# Side-chain substitutions in a nanobody against a Cupriavidus YggL family protein

A glycine-rich strand gives a binder few side chains to grip, so recognition has to draw on bare backbone and the surrounding residues. The site on this YggL family protein from Cupriavidus posed that problem, with a run of glycines set among hydrophobic and polar groups.

Target sequence: MKGAKRYNCRQRKKLRVGEFQEMGFEFSAELASDALALDRDDLIDSFLDEAVEANALLMGGGINDGVLAGFIISGALRGSVTPEQRQAVEQWLQASSIYENVQVRPLRDAWHGWS

Starting nanobody: QVQLQESGGGLVQPGGSLRLSCAASGLVPIISYVGWFRQAPGKEREFVAMIQIFFPGTDYADSVKGRFTISRDNGKNTVYLQMDSLKPEDTAVYYCAASLWFSGNLRDPDDYDSWGQGTQVTVSS

The predicted pose of the binder on its target:
């Protein structure tokens, strides 16, 4: 059963209705072998809370077949992801014992469709 | 906020085909997956198909497997449901839905954050 942490993430996303970002970035990371048994929803909620929303960012994505992947945009009105925000997400993932083989792609225009 | 608009519904004979479209706007860059659901009168909304945006996965309800194909056009931010070999039991209002993150059961309508208004598909002689 998902707890209050997952519910709170959905509430926070609703507060940023209708915004578009100019710059964002793709990312991926593999779960370490000893993390594969962990609850995927709890892992996603922790990443969203501690790495993404804590840095005023928004993401789409998830975990499938032991890989965390997605796309991150700025949560700021009319904002772009900054190099500092990208670096903060990358550093969070690299410091984690849960994730390996971290790939955080260069900033790119978020509004040219799905890649 | 994500807005979704379905199109392509209509009246078709048994054995015929239709292609539904779901055009997305708003927070499109962070849509994680898109699903199709359907609801016949007096019945609960039922899962039809799902496509993941950041992974190469699709899923289908058993009742449509082999007859329906979900696909996407990334340049147009549009997901399609190709429906072939249509049967009278496929008659329903078809809804597309989107979620911003991969969370739990992708077949469960409660895990989708945004919904279109629906398009009617009627399969009859």

All structures and outcomes below came from a structure prediction model rather than measurement, and real binding may differ. Each round was compared with the baseline, the best design up to that point. Substitutions were always in the nanobody, and numbering is sequential along each chain rather than by an antibody scheme.

## Round 1: Phe54→Trp + Leu100→Ile

Phe54 in CDR2 lay against target Gly60, Gly61, Gly70 and Phe71, while Leu100 in CDR3 grazed target Met59, Gly60 and Gly61. The calculation disfavored the pair, and the starting design remained the baseline.

The pose shifted, and Trp54 reached target Glu26 but left Gly60 and Gly61. Ile100 stayed marginal. The larger indole may have fitted the glycine surface less well than a phenyl ring.

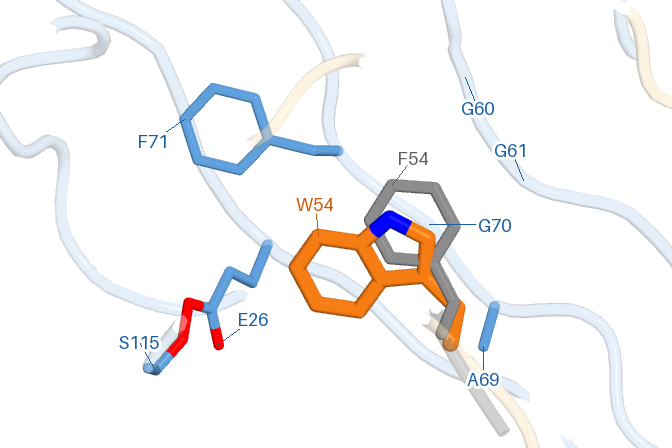
Phe54→Trp near target Glu26, Gly60, Gly61 and Phe71, with the old side chain gray, the new one orange and target residues blue. These views use one predicted model apiece and draw its polar contacts as dashes; a bond that most other predictions lack is treated as absent in the text.

## Round 2: Gly26→Tyr + Pro29→Leu + Phe54→Val + Leu100→Asn

In CDR1, Gly26 brushed target Trp111 and Pro29 rested on target Phe71 and Ala110. Phe54 covered the glycine surface, with Leu100 at its edge. This variant was far inferior by the score and was dropped.

It could not be placed reliably. Losing both a rigid proline and an aromatic ring beside target Phe71 was a plausible cause.

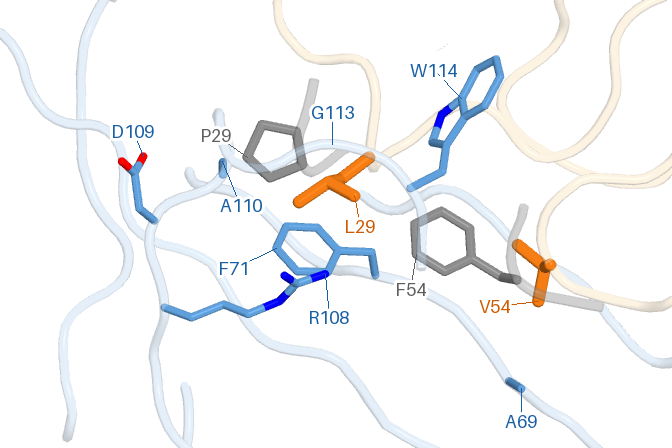
Pro29→Leu + Phe54→Val with target Ala69, Phe71, Ala110 and Trp114.

## Round 3: Ile53→Val + Trp101→Phe

Ile53 in CDR2 contacted target Trp114, and Trp101 in CDR3 leaned on target Arg10. The score was essentially unchanged, so the baseline stood.

Val53 kept its contact. In a shifted pose, Phe101 met target Asn8, binder Asp111 formed a backbone hydrogen bond with that residue, and binder Asp113 reached target Arg12. Smaller hydrophobic groups appeared tolerable at both positions.

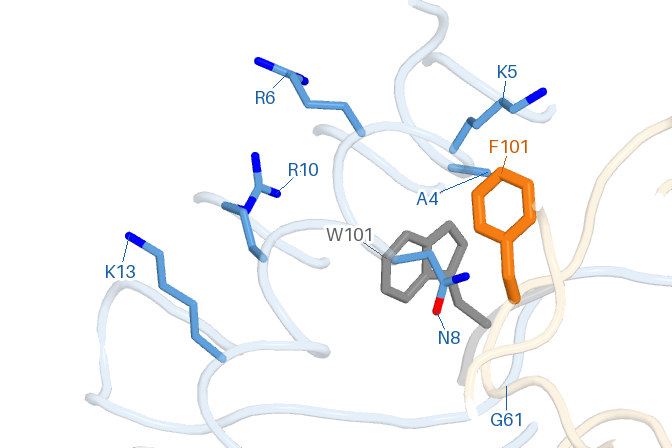
Trp101→Phe beside target Asn8 and Arg10.

## Round 4: Ile30→Phe + Asp113→Ala

Ile30 in CDR1 sat among target Met59, Gly60, Phe71 and Ile73, whereas Asp113 in CDR3 had no stable partner. The calculation strongly disfavored the substitutions, and neither was kept.

No dependable pose emerged. A phenyl ring may have crowded the space that isoleucine filled, although an indirect effect of removing the aspartate could not be excluded.

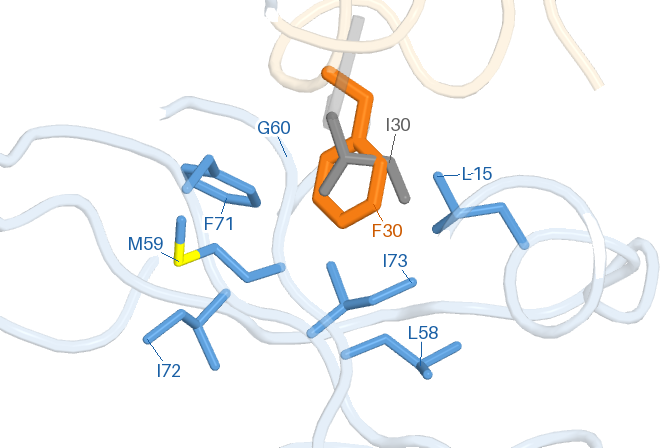
Ile30→Phe among target Met59, Gly60, Phe71 and Ile73.

## Round 5: Phe55→Leu + Gly104→Ser

Phe55 in CDR2 spanned target Gly62, Ile63, Asn64, Val67 and Ala69, and Gly104 in CDR3 made no lasting contact. By the score, the result was inferior to the baseline.

Leu55 no longer reached target Gly62 or Ile63, and Ser104 found no partner. Binder Gln52 gained target Asn64, but binder Ile30 lost target Phe71. Leucine probably covered too little of this broad patch.

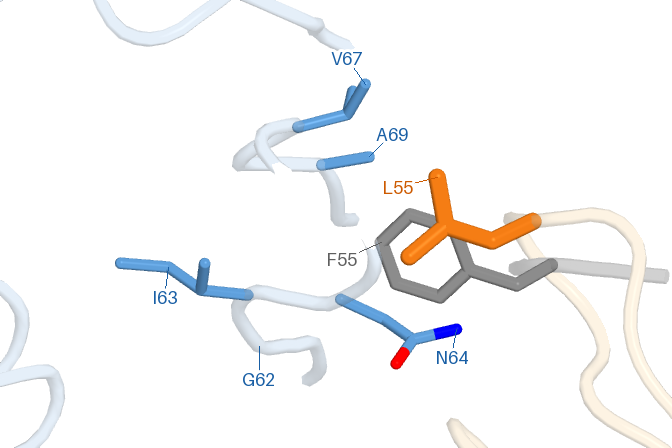
Phe55→Leu against target Gly62, Ile63, Asn64, Val67 and Ala69.

## Round 6: Ile53→Met + Phe55→Asn + Leu100→His + Ser103→Asn

Ile53 touched target Trp114, and Phe55 covered the patch around target Val67. Leu100 skimmed the glycine strand, and Ser103 in CDR3 lightly touched target Asp41. The combination was disfavored and set aside.

Met53 retained its partner, His100 formed a backbone hydrogen bond with target Gly61, and Asn103 made only glancing contacts. Asn55 hardly engaged its patch, a loss that likely outweighed the new bond.

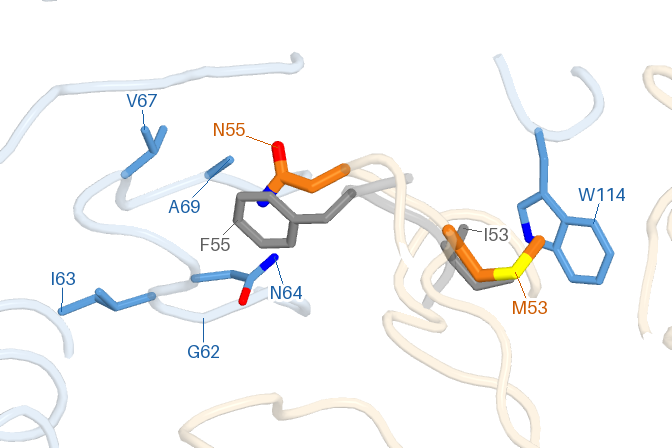
Phe55→Asn + Ile53→Met with target Asn64, Val67, Ala69 and Trp114.

## Round 7: Ser32→Ala + Gln52→Phe + Phe54→Glu + Asp111→Leu

Ser32 in CDR1 hydrogen-bonded to the backbone of target Gly61, on which Phe54 also rested. Gln52 in CDR2 grazed target Asn64, and Asp111 in CDR3 lacked a regular contact. The variant scored as far inferior and was discarded.

Its placement was uncertain. Alanine removed a bonding hydroxyl, and glutamate would have put a charge on a largely nonpolar surface, so either could have contributed.

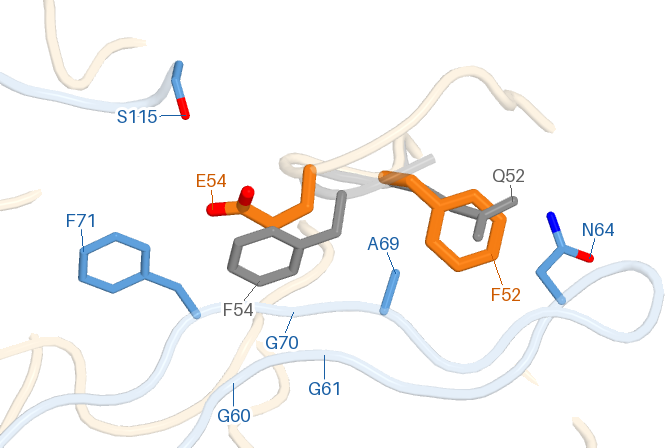
Phe54→Glu + Gln52→Phe, overlaid on the baseline pose, near target Gly60, Gly61, Asn64 and Phe71.

## Round 8: Leu27→Val + Ile30→Val + Phe54→Tyr + Phe102→Ala

Leu27 in CDR1 just reached target Ile73, while Ile30 and Phe54 shared target Gly60 and Phe71. Phe102 in CDR3 loosely contacted target Asp41, Ile44, Gly61 and Gly62. The calculation disfavored this set.

In a shifted pose, Val27 gained target Gln21, Ile73, Ala110 and Trp111, and Ala102 remained peripheral. However, Val30 kept only target Ile73, and Tyr54 only target Gly70. Gains at the rim apparently failed to offset thinner central packing.

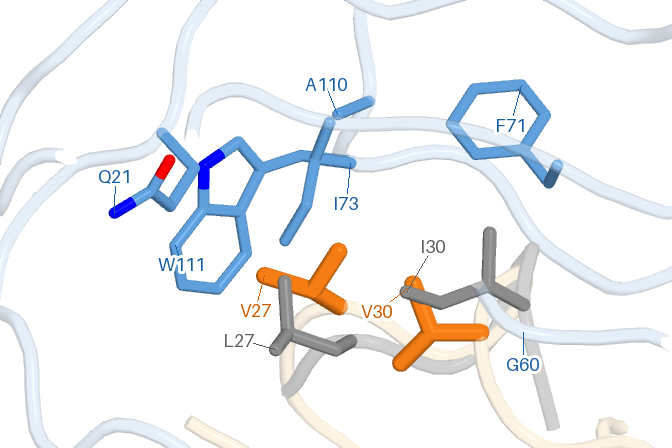
Leu27→Val + Ile30→Val, with the old binder overlaid on the new pose, near target Gln21, Ile73 and Trp111.

## Round 9: Val28→Thr + Leu106→Ser

Val28 in CDR1 lay against target Trp114 and bonded to it through the binder backbone. Leu106 in CDR3 had no persistent contact. The pair was favored by the calculation and became the baseline.

Thr28 kept the hydrogen bond without the packing, and Ser106 stayed out of contact. Elsewhere, binder Asn77 met target Trp114, Trp101 met target Ile44, and Phe102 formed a backbone bond with target Ile63. The loops may have settled differently, but local contacts did not explain the gain.

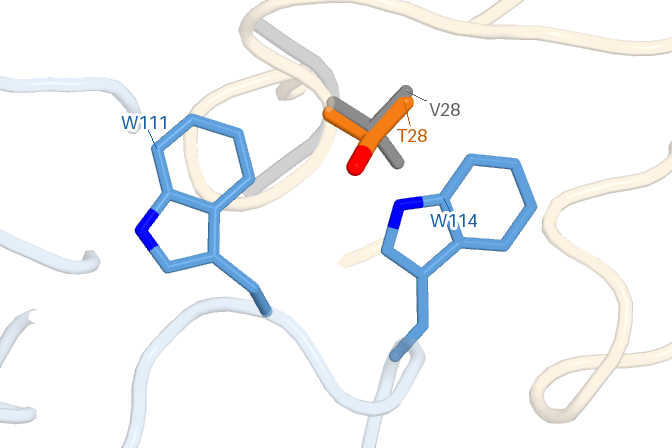
Val28→Thr beside target Trp111 and Trp114.

## Round 10: Thr28→Asp + Phe55→Ile

Thr28 held its backbone bond to target Trp114, and Phe55 still covered the patch around target Val67. The outcome was far inferior to the new baseline.

The model gave no trustworthy arrangement. A charge beside the target indole, loss of the flat ring at position 55, or both may have been responsible.

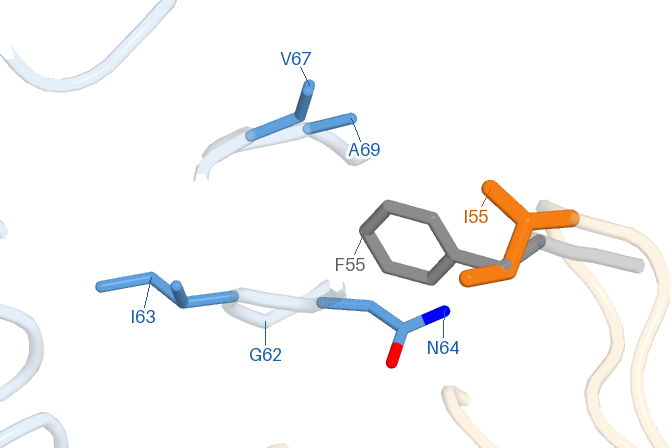
Phe55→Ile, overlaid on the baseline pose, with target Gly62, Asn64, Val67 and Ala69.

## Round 11: Leu27→Val + Ser32→Thr

Leu27 brushed target Ile73 and Trp111, while Ser32 sat against target Gly61 and bonded to its backbone. The calculation heavily disfavored the pair.

No pose could be assigned with confidence. Because Val27 had allowed a defined complex in round 8, suspicion fell on the extra methyl of Thr32, which may not have fitted so close to the strand.

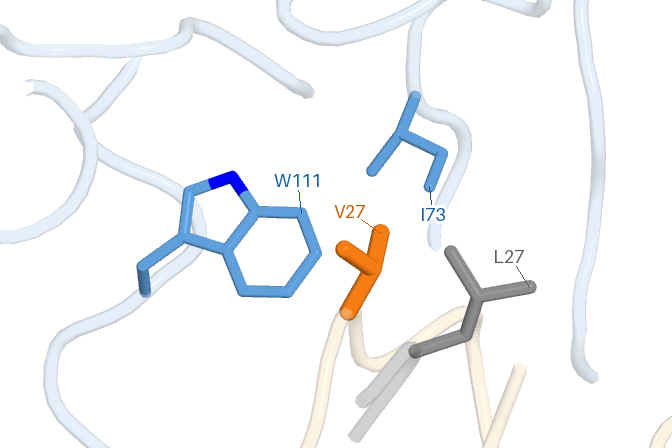
Leu27→Val, overlaid on the baseline pose, near target Ile73 and Trp111.

## Round 12: Leu100→Phe + Trp101→Leu + Phe102→Gly + Gly104→Pro

Leu100 and Phe102 both paired backbone to backbone with target Gly61, and Phe102 also bonded to target Ile63 and touched Asn64. Trp101 rested on target Ile44, Leu48 and Met59, while Gly104 grazed target Arg40 and Ile63. Superior by the score, this variant was carried forward.

Phe100 and Gly102 preserved the bonds to target Gly61, Leu101 contacted target Met59, and Pro104 stayed marginal. Binder Ser32 and Ser103 lost hydrogen bonds to target Gly61 and Asp41, respectively. These sparser contacts did not account for the improvement.

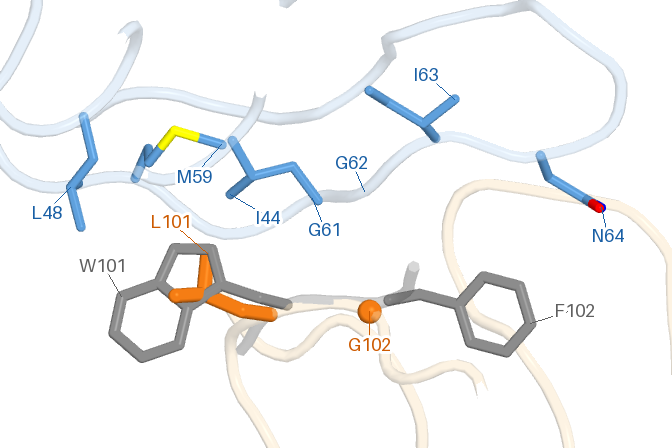
Trp101→Leu + Phe102→Gly with target Ile44, Leu48, Met59, Gly61 and Ile63.

## Round 13: Gly102→Tyr + Pro104→Gly

Gly102 shared a backbone bond with target Gly61, and Pro104 lay at the fringe of target Arg40 and Asp41. The calculation favored the substitutions, and both entered the baseline.

Tyr102 bonded through its backbone to target Gly61 and Ile63 and leaned on Asn64. Gly104 had no stable contact, but binder Ser32 and Ser103 recovered their hydrogen bonds. An aromatic residue with a flexible glycine nearby probably helped CDR3 align with the strand, as the earlier Phe102 and Gly104 had done.

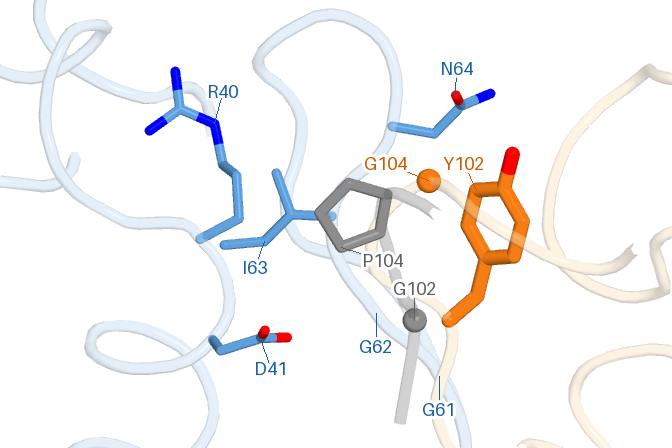
Gly102→Tyr + Pro104→Gly near target Asp41, Gly61, Ile63 and Asn64.

## Round 14: Thr28→Ile + Phe55→Ile + Phe100→Asp + Ser103→Ile

Thr28 and Phe100 made backbone bonds to target Trp114 and Gly61, respectively. Phe55 occupied its usual patch, and Ser103 bonded to target Asp41. The set was disfavored by a wide margin.

Both backbone bonds survived a shift in pose, and Ile28 added packing on target Trp114. Ile55 reached only target Asn64 and Ala69, while Ile103 traded the hydrogen bond for contact with target Ile44. Those losses probably contributed, as may the new charge at position 100.

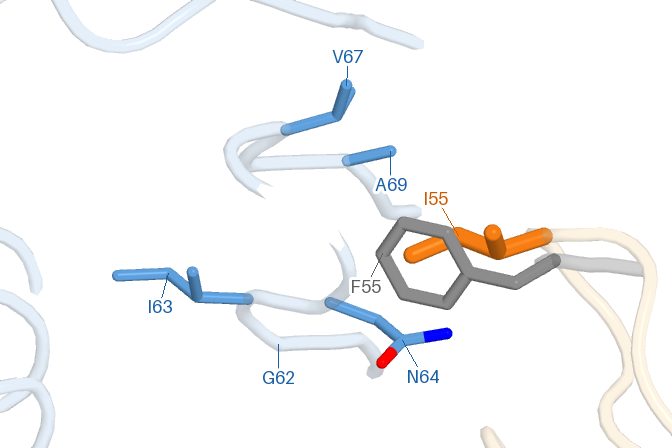
Phe55→Ile beside target Gly62, Ile63, Asn64, Val67 and Ala69.

## Round 15: Thr28→Ile + Phe55→Leu

Thr28 was bonded to target Trp114, and Phe55 extended across target Gly62, Ile63, Asn64, Val67 and Ala69. The score placed the variant below the baseline.

Ile28 again packed against target Trp114. Binder Asn74 lost its bonds to target Trp114 and Ser115, while binder Asn77 exchanged packing on Trp114 for a bond to its backbone. As in round 5, Leu55 fell short of target Gly62 and Ile63, suggesting the same lack of coverage.

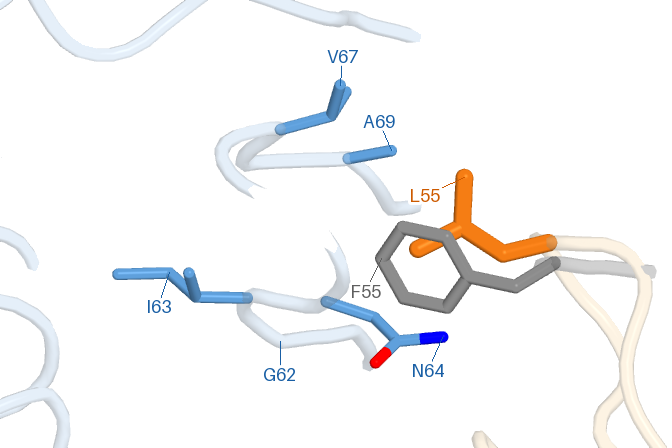
Phe55→Leu with target Gly62, Ile63, Asn64, Val67 and Ala69.

## Round 16: Ile30→Gln + Leu101→Tyr

Ile30 contacted target Met59, Gly60 and Ile73. Leu101 now bridged target Met59 and the helical residues Ile44 and Leu48. This pair proved inferior by the score and was not retained.

Tyr101 kept those partners and added a hydrogen bond to the backbone of target Met59. Gln30 touched target Leu58 and Ile73 but left Met59 and Gly60. Placing an amide in that hydrophobic spot may have cost more than tyrosine returned.

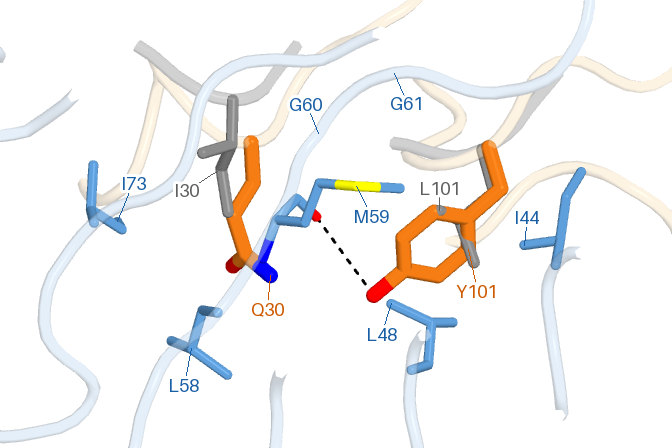
Leu101→Tyr + Ile30→Gln among target Ile44, Leu48, Leu58, Met59 and Ile73.

## Round 17: Gly26→Ser + Phe55→Val

Gly26 made a faint contact with target Trp111, and Phe55 lay across the patch around target Val67. The calculation strongly disfavored the variant.

Ser26 contacted the target much as glycine had, but Val55 retained only target Asn64. The short, branched side chain was therefore the likelier cause.

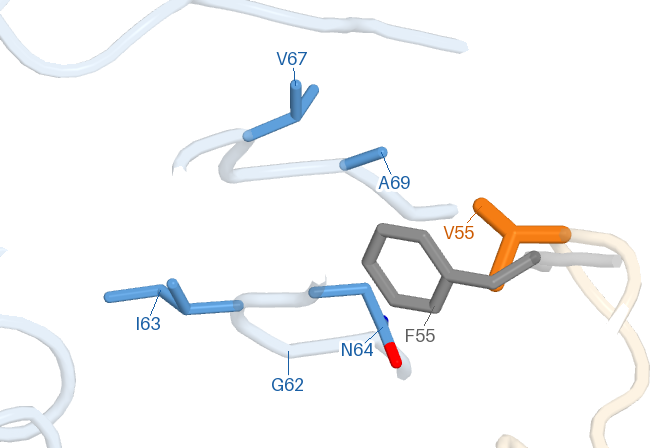
Phe55→Val near target Gly62, Ile63, Asn64, Val67 and Ala69.

## Round 18: Ile30→Asn + Phe54→Val

Ile30 rested on target Met59, Gly60 and Ile73, and Phe54 on target Gly60, Gly61, Gly70 and Phe71. The result was far inferior by the score, leaving the baseline in place.

The complex could not be modelled reliably. Together, the substitutions probably stripped much of the hydrophobic cover around target Gly60.

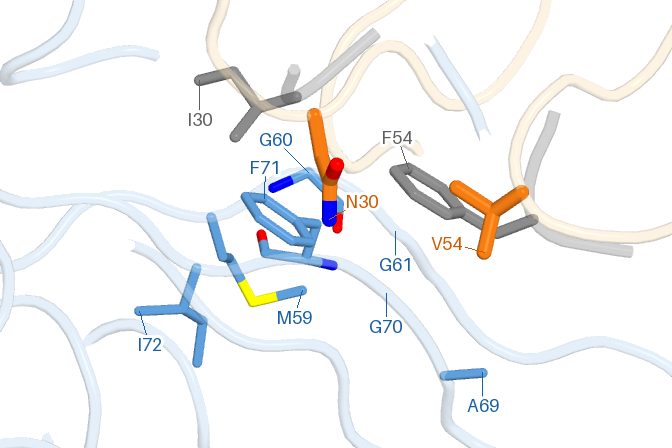
Ile30→Asn + Phe54→Val, overlaid on the baseline pose, with target Met59, Gly60, Gly61 and Phe71.

## Val28→Thr + Leu100→Phe + Trp101→Leu + Phe102→Tyr + Leu106→Ser

The best design was the product of round 13 and carried these net substitutions from rounds 9, 12 and 13. It was far superior to the start by the score, and its interface was predicted with confidence.

Final nanobody: QVQLQESGGGLVQPGGSLRLSCAASGLTPIISYVGWFRQAPGKEREFVAMIQIFFPGTDYADSVKGRFTISRDNGKNTVYLQMDSLKPEDTAVYYCAASFLYSGNSRDPDDYDSWGQGTQVTVSS

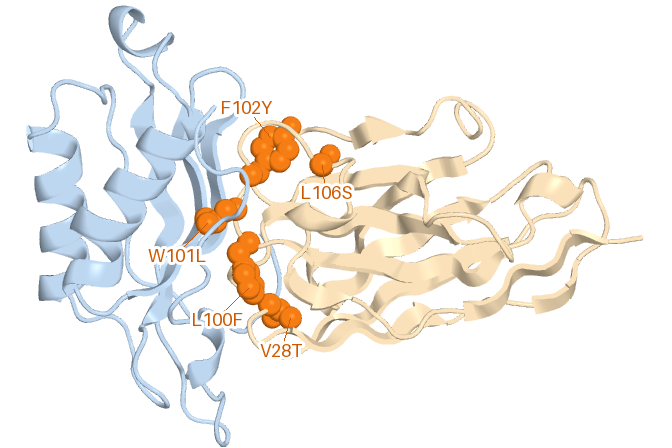
The whole final complex, with the target pale blue, the binder pale orange and side chains that differ from the start as orange spheres.

No substitution was tested alone, so preferences at individual positions remained inferences. The predictions favored flat phenyl rings at binder positions 54 and 55 over the glycine-rich surface, flanked by Pro29, aliphatic Ile30 and a small hydrogen-bonding Ser32. Target Trp114 was enclosed by binder Ile31, Ile53 and framework residues Arg72, Asn74, Asn77 and Val79, with a backbone bond from Thr28. In CDR3, the favored arrangement paired the backbones of Phe100 and Tyr102 with the target strand, set hydrophobic Leu101 against target Ile44, Leu48 and Met59, and bonded Ser103 to target Asp41.

The predictions argued against replacing either CDR2 phenylalanine, especially with β-branched residues, and even tryptophan or tyrosine at position 54 appeared only in inferior variants. They also disfavored variants that changed the size or polarity of Ile30, replaced Ser32, or introduced acidic groups at positions 28, 54 or 100. What they favored was keeping that central packing intact while varying CDR3 and the rim of the interface.